The target is trafficking protein particle complex subunit 2, a eukaryotic protein belonging to a complex that helps direct membrane traffic inside cells. Everything said here about structure or binding comes from computational prediction; nothing has been measured.

Target sequence: MNSFFVMVGSDDTLLFENQVINNGKAASLASVGLSSGMDKADQKDVLTHFVLFSALDVVDEEMWRTQNMFLRKVDKFEEWEVSAFVTAGNIRFLILHDARNDDGIRTFFTRVYDLYMKMALNPFYKLNSPITSPSFAAKVRALADEHL

The starting design is a minibinder of 93 residues, built largely from three helices.

Starting design sequence: NKKKKKKKKKKKKRKKRQKLMRGIRRILRMLLKMILKAKKDGDKKALEKLKKILEKFFKALKEERAKADPDDKKYFDRALRTIELLLELVKVQ

Computed backbone of the complex, before any changes:
């Protein structure tokens, strides 16, 4: 399953992003964090960000209709689907994915939410600021390898 | 009675805003498809025309944002951000 994962702050700031390519679970070196997992400013990155950011309107509307944190298939683009997870603090997790894996995606979101909650308890973390911790990125990558 | 009237007015305003944003989203998705087709075809004339349409739309939305209620400004900012992304796509060969 190929996927692109982002965390978006309550003010729409991009907090975190990670690309997952899962053809045979390559356990690539630990350098696959934020710096190696994202292509800079090329057309694929711009298109991916457009699709994910345009989905936020649909996510925000869907929140009015349900109490579920996990929002499955809120948007589509070509063969790609967008799934979302909305925290009580209105932090939005979004994943753009090319294969159906609702259970894996739900578990991934739930585990990342646990990581986020632990990180957000740090009094030095400013709400809605980018998440730059290499430890956080490595843990998110490991969760993606396990569940996606 | 007064509380009920205020809730009705707020709900009507939100529905009007949601309708507007869905329309804007539809237009931007259409423009994305036109940009991608023009890039695939190597049609530089179409890309230049699309660039000008996006610049006009950006300016118009910026003006609407300035008039919007504070609670609605974030939805205009989101739309403006997606136009900026489309403008980047139009620039890249």
């Amino acid at each position: 399953m190929n996927s692109f994962f982002v965390m978006v702050g309550s003010d729409d700031t991009l907090l975190f992003e990670n690309q997952v390519i899962n053809n045979g679970k390559a356990a690539s070196l630990a350098s696959v964090g934020l710096s190696s997992g994202m292509d800079k400013a090329d057309q694929k990155d711009v298109l991916t960000h457009f699709v994910l950011f345009s989905a936020l309107d649909v996510v925000d509307e869907e929140m009015w209709r349900t109490q579920n944190m996990f929002l499955r298939k809120v948007d589509k683009f070509e063969e790609w689907e967008v799934s979302a997870f909305v925290t009580a603090g209105n932090i939005r997790f979004l994943i753009l994915h090319d294969a159906r894996n609702d259970d894996g995606i739900r578990t991934f979101f739930t585990r990342v939410y646990d990581l986020y909650m632990k990180m957000a308890l740090n009094p030095f973390y400013k709400l809605n600021s980018p998440i730059t911790s290499p430890s956080f990125a490595a843990k998110v990558r490991a969760l993606a390898d396990e569940h996606l | 009675n007064k509380k009920k009237k205020k809730k009705k007015k707020k709900k009507k305003k939100r529905k009007k805003r949601q309708k507007l944003m869905r329309g804007i989203r539809r237009i931007l998705r259409m423009l994305l498809k036109m940009i991608l087709k023009a890039k695939k075809d190597g049609d530089k004339k179409a890309l230049e025309k699309l660039k000008k349409i996006l610049e006009k739309f950006f300016k118009a939305l910026k003006e609407e944002r300035a008039k919007a209620d504070p609670d609605d400004k974030k939805y205009f900012d989101r739309a403006l951000r997606t136009i900026e992304l489309l403008l980047e796509l139009v620039k890249v060969q």

In the predicted complex, helices 1 and 3 of the binder lie against the target, while helix 2 makes no listed contact. Two kinds of chemistry share the interface. The first is greasy: binder residues L28, L32, L85, L86 and L89 cover a target patch built around V46, L47, F50 and F77. The second is charged: the target surface is rich in acid, and binder arginines answer it. R22 pairs with target E61, R25 and R29 with target D75, and R78 with target D12, D57 and D60. For each variant below, try guessing the outcome from the mutation and the old contacts before reading on.

## Variant 1: L86I

L86 sits on helix 3 of the binder, where its side chain rests on F50 of the target. The mutation swaps one greasy side chain for another of the same size but a different shape, branched closer to the backbone.

The binding outcome for L86I, with the working design as the point of comparison, is predicted to be a large loss. The working design stays as it was. I86 still rests on F50, so the contacts do not explain the size of the drop. The change of shape is the obvious suspect, but only a suspect.

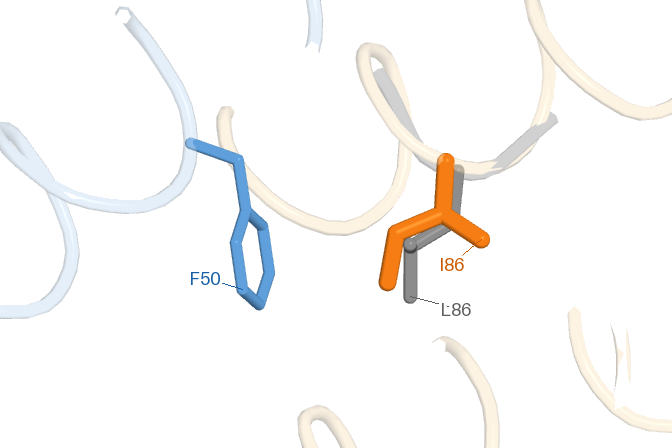
L86I beside target residue F50, with the old side chain in gray, the new one in orange and the target's residues in blue; the old binder is laid onto the new pose. These views use one predicted model apiece and draw its polar contacts as dashes; the discussion ignores those that don't recur across predictions.

## Variant 2: Y75A/L89Y

Both positions are on helix 3. Y75, near its start, makes only slight contact with target D57 and D60. L89, near its end, packs against target Q43 and V46.

When Y75A/L89Y is introduced into the working design, predicted binding to the target declines sharply, and neither mutation is kept. A75 has no steady contact left. Y89 keeps Q43 and V46 and adds target L47. Nearby, binder K74 now forms a salt bridge with target D12, but also sits near the like charge of target R92. The contact list looks no poorer overall, so it does not account for the result, and the pair cannot be separated here.

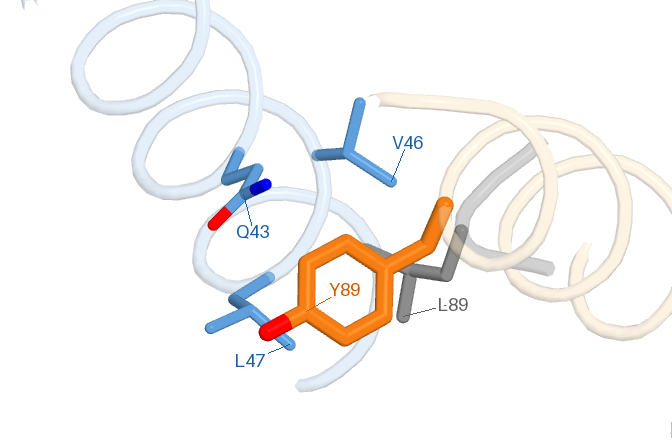
L89Y beside target residues Q43, V46 and L47.

## Variant 3: L32F/Y75F

L32, on helix 1, sits deep in the greasy patch, touching target L47, F50 and F77. Y75 is again the tyrosine lying lightly near D57 and D60. Phenylalanine at 32 is bulkier and aromatic; at 75 it simply removes the hydroxyl.

The L32F/Y75F variant's affinity probably sinks well below that of the working design, which continues unchanged. The predicted pose is too uncertain for new contacts to be read. One possible reason is that the larger ring at 32 does not fit a space already filled by leucine, but Y75F changed as well, so the blame stays open.

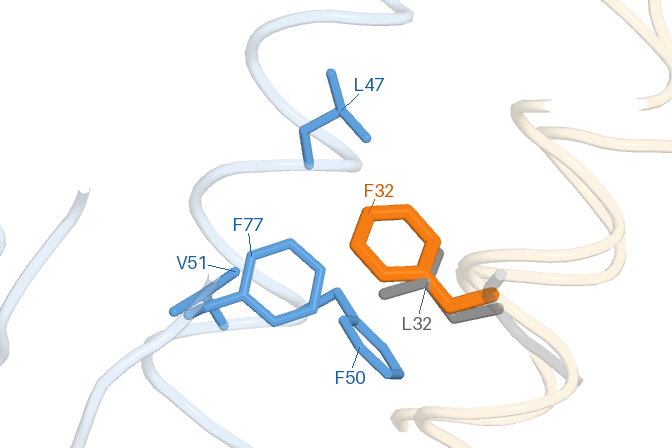
L32F beside target residues L47, F50, V51 and F77.

## Variant 4: R25S/R81I

R25, on helix 1, does several jobs: it forms a salt bridge with target D75, hydrogen-bonds to the backbone of target S54 and packs on target V58. R81, on helix 3, packs on target F53. The mutations replace two long, positive side chains with a small polar one and a greasy one.

Carrying R25S/R81I, the binder is predicted to form an interaction with the target that is far weaker than that of the working design. Both arginines stay. No reliable pose emerges, so there are no new contacts to compare. A likely contributor is the lost positive charge facing an acidic surface, though the two positions cannot be told apart.

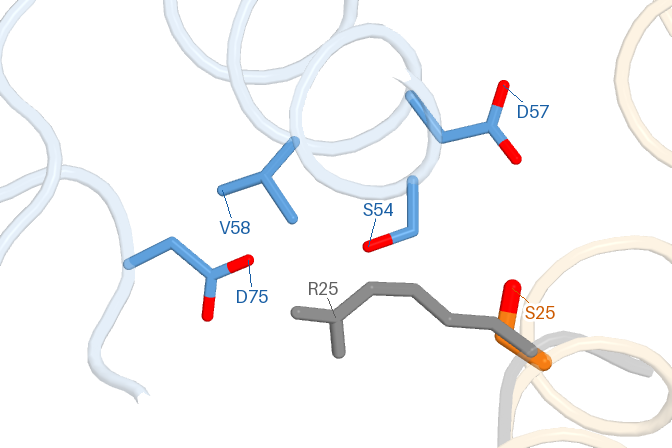
R25S beside target residues S54, D57, V58 and D75, with the variant laid onto the earlier design's pose.

## Variant 5: R25L/L86W

R25 returns, with the same contacts to D75, S54 and V58, this time exchanged for leucine. L86, resting on target F50, becomes the much larger tryptophan.

Introduced into the binder, R25L/L86W gives an affinity that is predicted to be badly compromised, and the working design goes on without it. Once more the pose is not trustworthy enough to show what the new side chains do. Leucine could still offer V58 a greasy surface but cannot pair with D75, which may matter; the bulk of W86 is an equally open explanation.

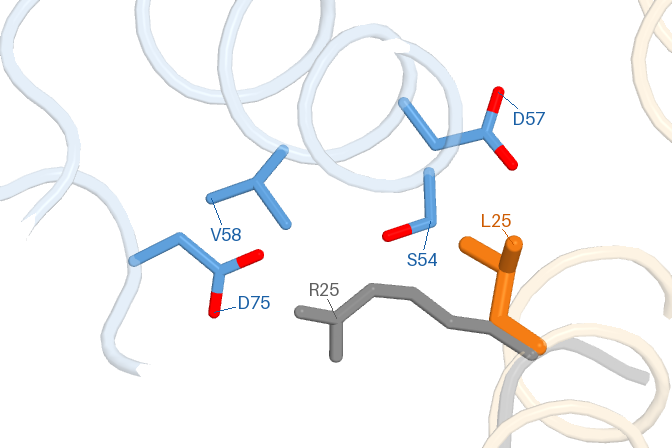
R25L beside target residues S54, D57, V58 and D75, with the variant laid onto the earlier design's pose.

## Variant 6: M21L/Y75F

M21, on helix 1, makes slight contact with target D57. Y75 makes slight contact with D57 and D60. Both mutations are mild: one greasy residue for another, and a tyrosine without its hydroxyl.

The M21L/Y75F variant is thought to leave this binder less able to bind the target, by a plain margin, and it is not adopted. L21 touches D57 as lightly as M21 did, while F75 loses its steady contact. That hints that the polar hydroxyl of Y75 is useful beside two aspartates, but neither mutation was tried alone.

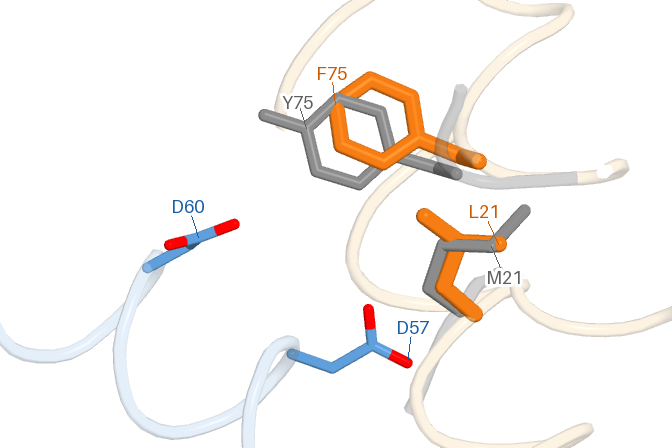
M21L and Y75F beside target residues D57 and D60.

## Variant 7: E48D/L85T

E48 lies on helix 2 and has no steady contact with the target. L85, on helix 3, packs on target V46, H49 and F50. Threonine there is smaller and partly polar.

For E48D/L85T, set against the working design, the predicted binding outcome is a large loss, and the old residues remain. D48 is as far from the action as E48 was. T85 manages only light contact with V46 and F50, and its neighbor T82 loses its packing on target F53 and S54. Lost greasy surface at 85 is the natural inference, but it is still one half of a pair.

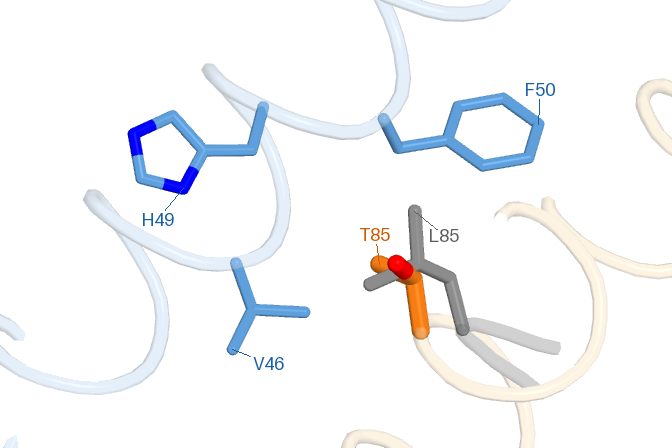
L85T beside target residues V46, H49 and F50.

## Variant 8: V92L/Q93N

These are the last two residues of the binder, in the loop after helix 3. Neither V92 nor Q93 has a steady contact with the target.

When V92L/Q93N is introduced into the working design, predicted binding to the target improves, and both mutations are carried forward. L92 now packs on target D42 and Q43, and the backbone of N93 hydrogen-bonds to target S35 and Q43. The tail has probably gained by making contact where it had none. Since the hydrogen bonds come from the backbone of N93, they do not show that the asparagine side chain itself matters.

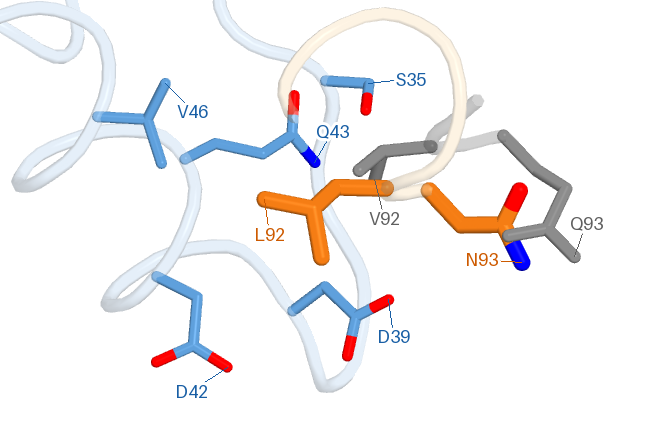
V92L and Q93N beside target residues S35, D39, D42, Q43 and V46.

## Variant 9: L89T

L89, toward the end of helix 3, packs on target Q43 and V46. Here it changes alone, to the smaller, more polar threonine.

The L89T variant's affinity probably sinks far below that of the working design, so L89 is retained. T89 reaches V46 only lightly, and the backbone of N93 loses its hydrogen bond to Q43. The shorter side chain likely gives up greasy contact that this spot needs.

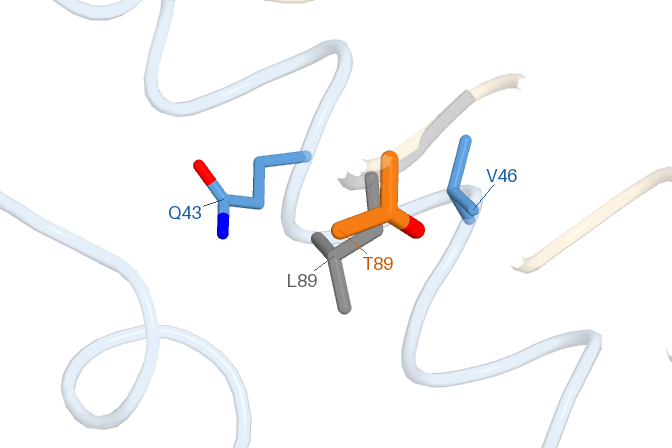
L89T beside target residues Q43 and V46.

## Variant 10: K33Y

K33, on helix 1, lies near target E78 but makes only slight contact. Tyrosine gives up the positive charge for an aromatic ring.

Carrying K33Y, the binder is predicted to form an interaction with the target that is stronger than that of the working design, and Y33 becomes part of it. The new ring packs on target F77, while binder R29 loses its packing on target F50. An aromatic side chain against another aromatic is a reasonable explanation for the gain.

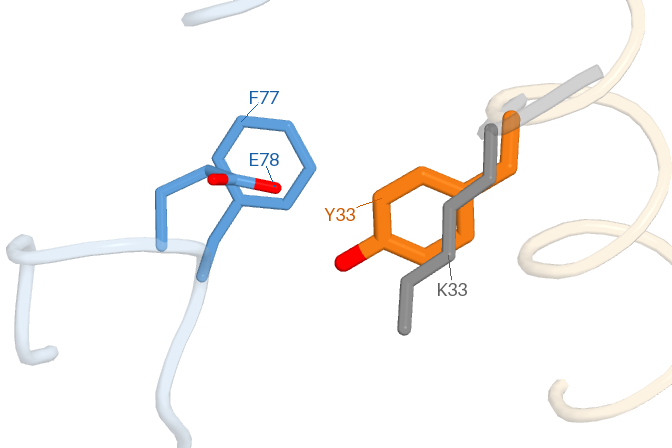
K33Y beside target residues F77 and E78.

## Variant 11: L85T

The leucine that packs on target V46, H49 and F50 is changed to threonine again, now with nothing else altered.

Introduced into the binder, L85T gives an affinity that is predicted to be severely compromised, and L85 stays. T85 still packs on V46 and F50 but loses H49, and T82 again loses F53 and S54. With E48 untouched, the mutation at 85 is enough by itself for a large predicted loss, probably because less greasy surface is buried.

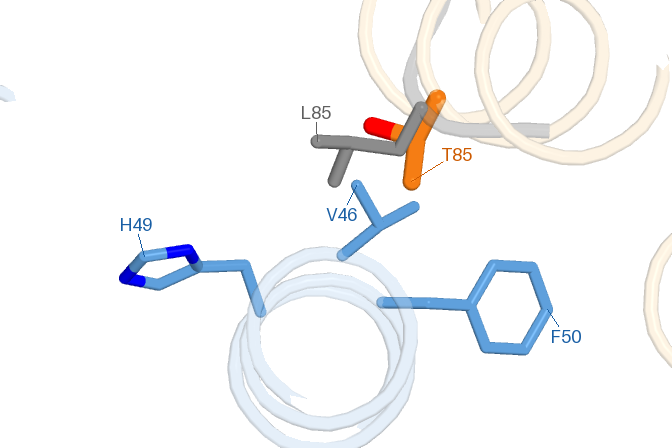
L85T beside target residues V46, H49 and F50.

## Variant 12: R25K

R25 packs on target V58, and the starting pose also paired it with D75. Lysine preserves the positive charge in a different shape.

The R25K variant is thought to leave this binder less able to bind the target, a plain loss rather than a large one, and the arginine is kept. K25 forms a salt bridge with D75 and packs on S54, but no longer on V58. Elsewhere on helix 1, R14 loses its packing on target W64 and R22 its packing on E61. Charge alone, it seems, does not replace all that arginine does here.

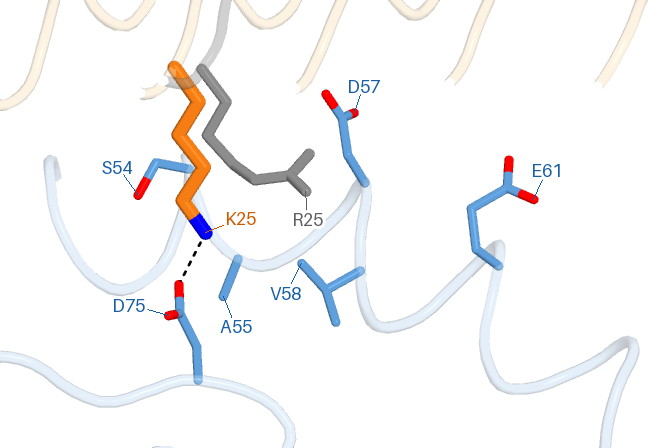
R25K beside target residues S54, A55, D57, V58, E61 and D75.

## Variant 13: L89F

L89, packed on target Q43 and V46, now becomes phenylalanine: still greasy, but larger and aromatic.

Judged against the working design, L89F has a predicted binding outcome that is a wash, and the working design keeps its leucine. F89 packs on target L34 and Q43 instead of Q43 and V46, and binder L36 gains contact with target V32. One greasy contact appears to be traded for another.

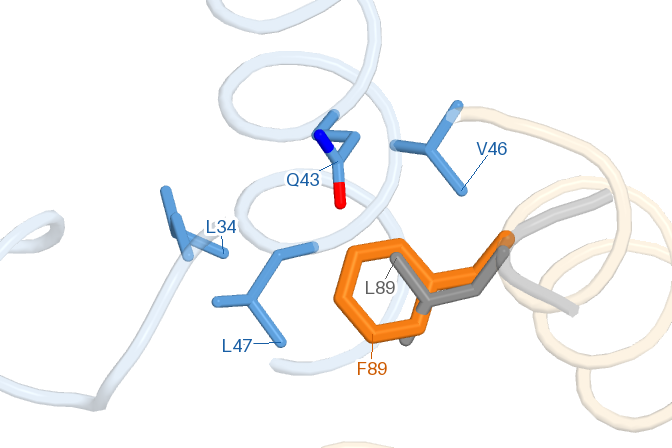
L89F beside target residues L34, Q43, V46 and L47.

## Variant 14: R78K/L89K

R78, on helix 3, forms salt bridges with target D12, D57 and D60 and packs on L56, despite the like charge of target R92 close by. L89 holds its greasy contact with Q43 and V46. Both become lysine.

When R78K/L89K is introduced into the working design, predicted binding to the target falls steeply, and both old residues remain. The pose is too doubtful to supply new contacts. A charged side chain in the greasy setting of position 89 is a plausible cause, but R78K may share the blame.

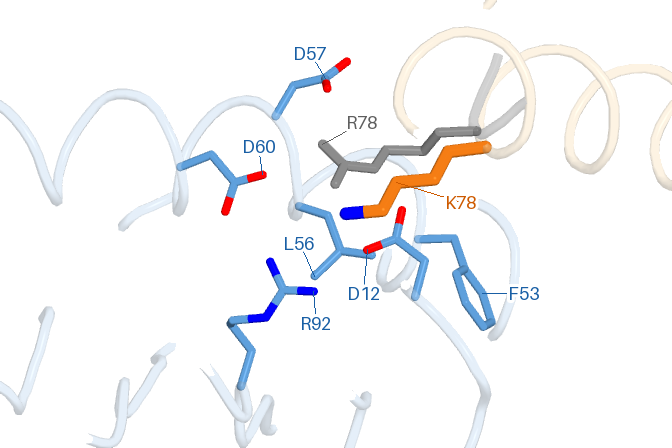
R78K beside target residues D12, F53, L56, D57, D60 and R92, with the variant laid onto the earlier design's pose.

## Variant 15: K74I

K74, at the start of helix 3, makes slight contact with target S10 and D12. Isoleucine is greasy and uncharged.

The K74I variant's affinity probably rises above that of the working design, and the mutation is carried forward. I74 packs on target D11 and D12. The firmer contact may help, but the contacts do not explain why a greasy side chain should suit a spot beside two aspartates better than lysine.

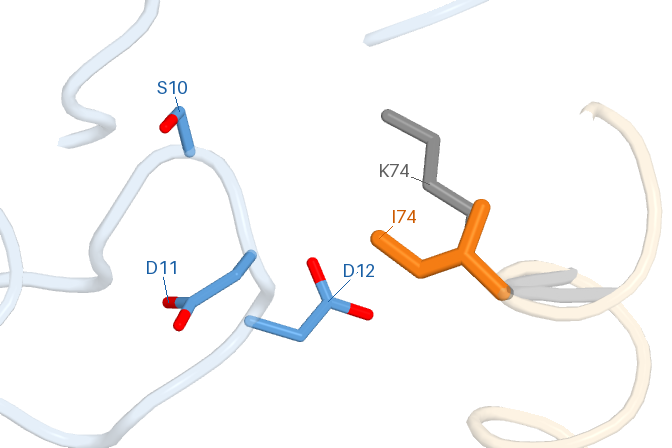
K74I beside target residues S10, D11 and D12.

## The final design

The overall best is the last working design, carrying K33Y, K74I, V92L and Q93N. It is predicted to bind far better than the starting design, with a confident interface.

Final design sequence: NKKKKKKKKKKKKRKKRQKLMRGIRRILRMLLYMILKAKKDGDKKALEKLKKILEKFFKALKEERAKADPDDKIYFDRALRTIELLLELVKLN

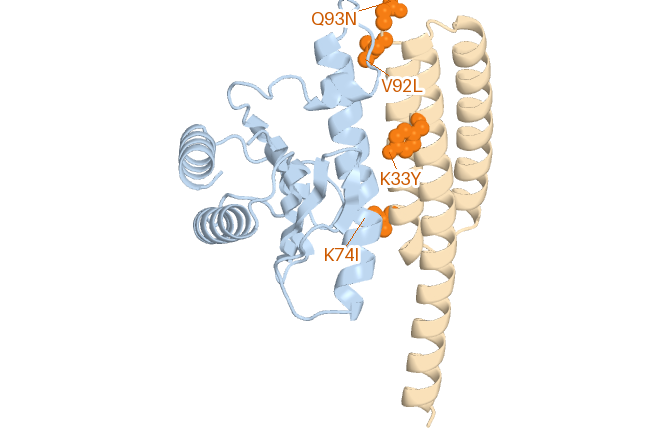
The whole final complex, with the target in pale blue, the binder in pale orange and the side chains that differ from the start as orange spheres.

## What this target wants from a binder

The predictions favor a greasy core on helix 3, facing target V46 and F50. Position 85 wants leucine; threonine costs a great deal, even alone. Position 89 accepts leucine or phenylalanine but not threonine, while tyrosine and lysine failed there only in company with other mutations. Position 86 favors leucine over isoleucine, for reasons the contacts leave unclear.

Around this core, the predictions favor arginine facing the target's acids. At 25, even lysine is a step down. R78, with its three salt bridges, looks important, but was never tested alone. Y75 is best left in place, with the caution that it always changed alongside something else.

At the edges there is room to gain: an aromatic residue at 33 against target F77, isoleucine at 74 near D11 and D12, and a tail at 92 and 93 that reaches target S35, D39, D42 and Q43. What to avoid, on these predictions, is shrinking the greasy residues at 85 and 89, or assuming that a similar side chain will serve equally well.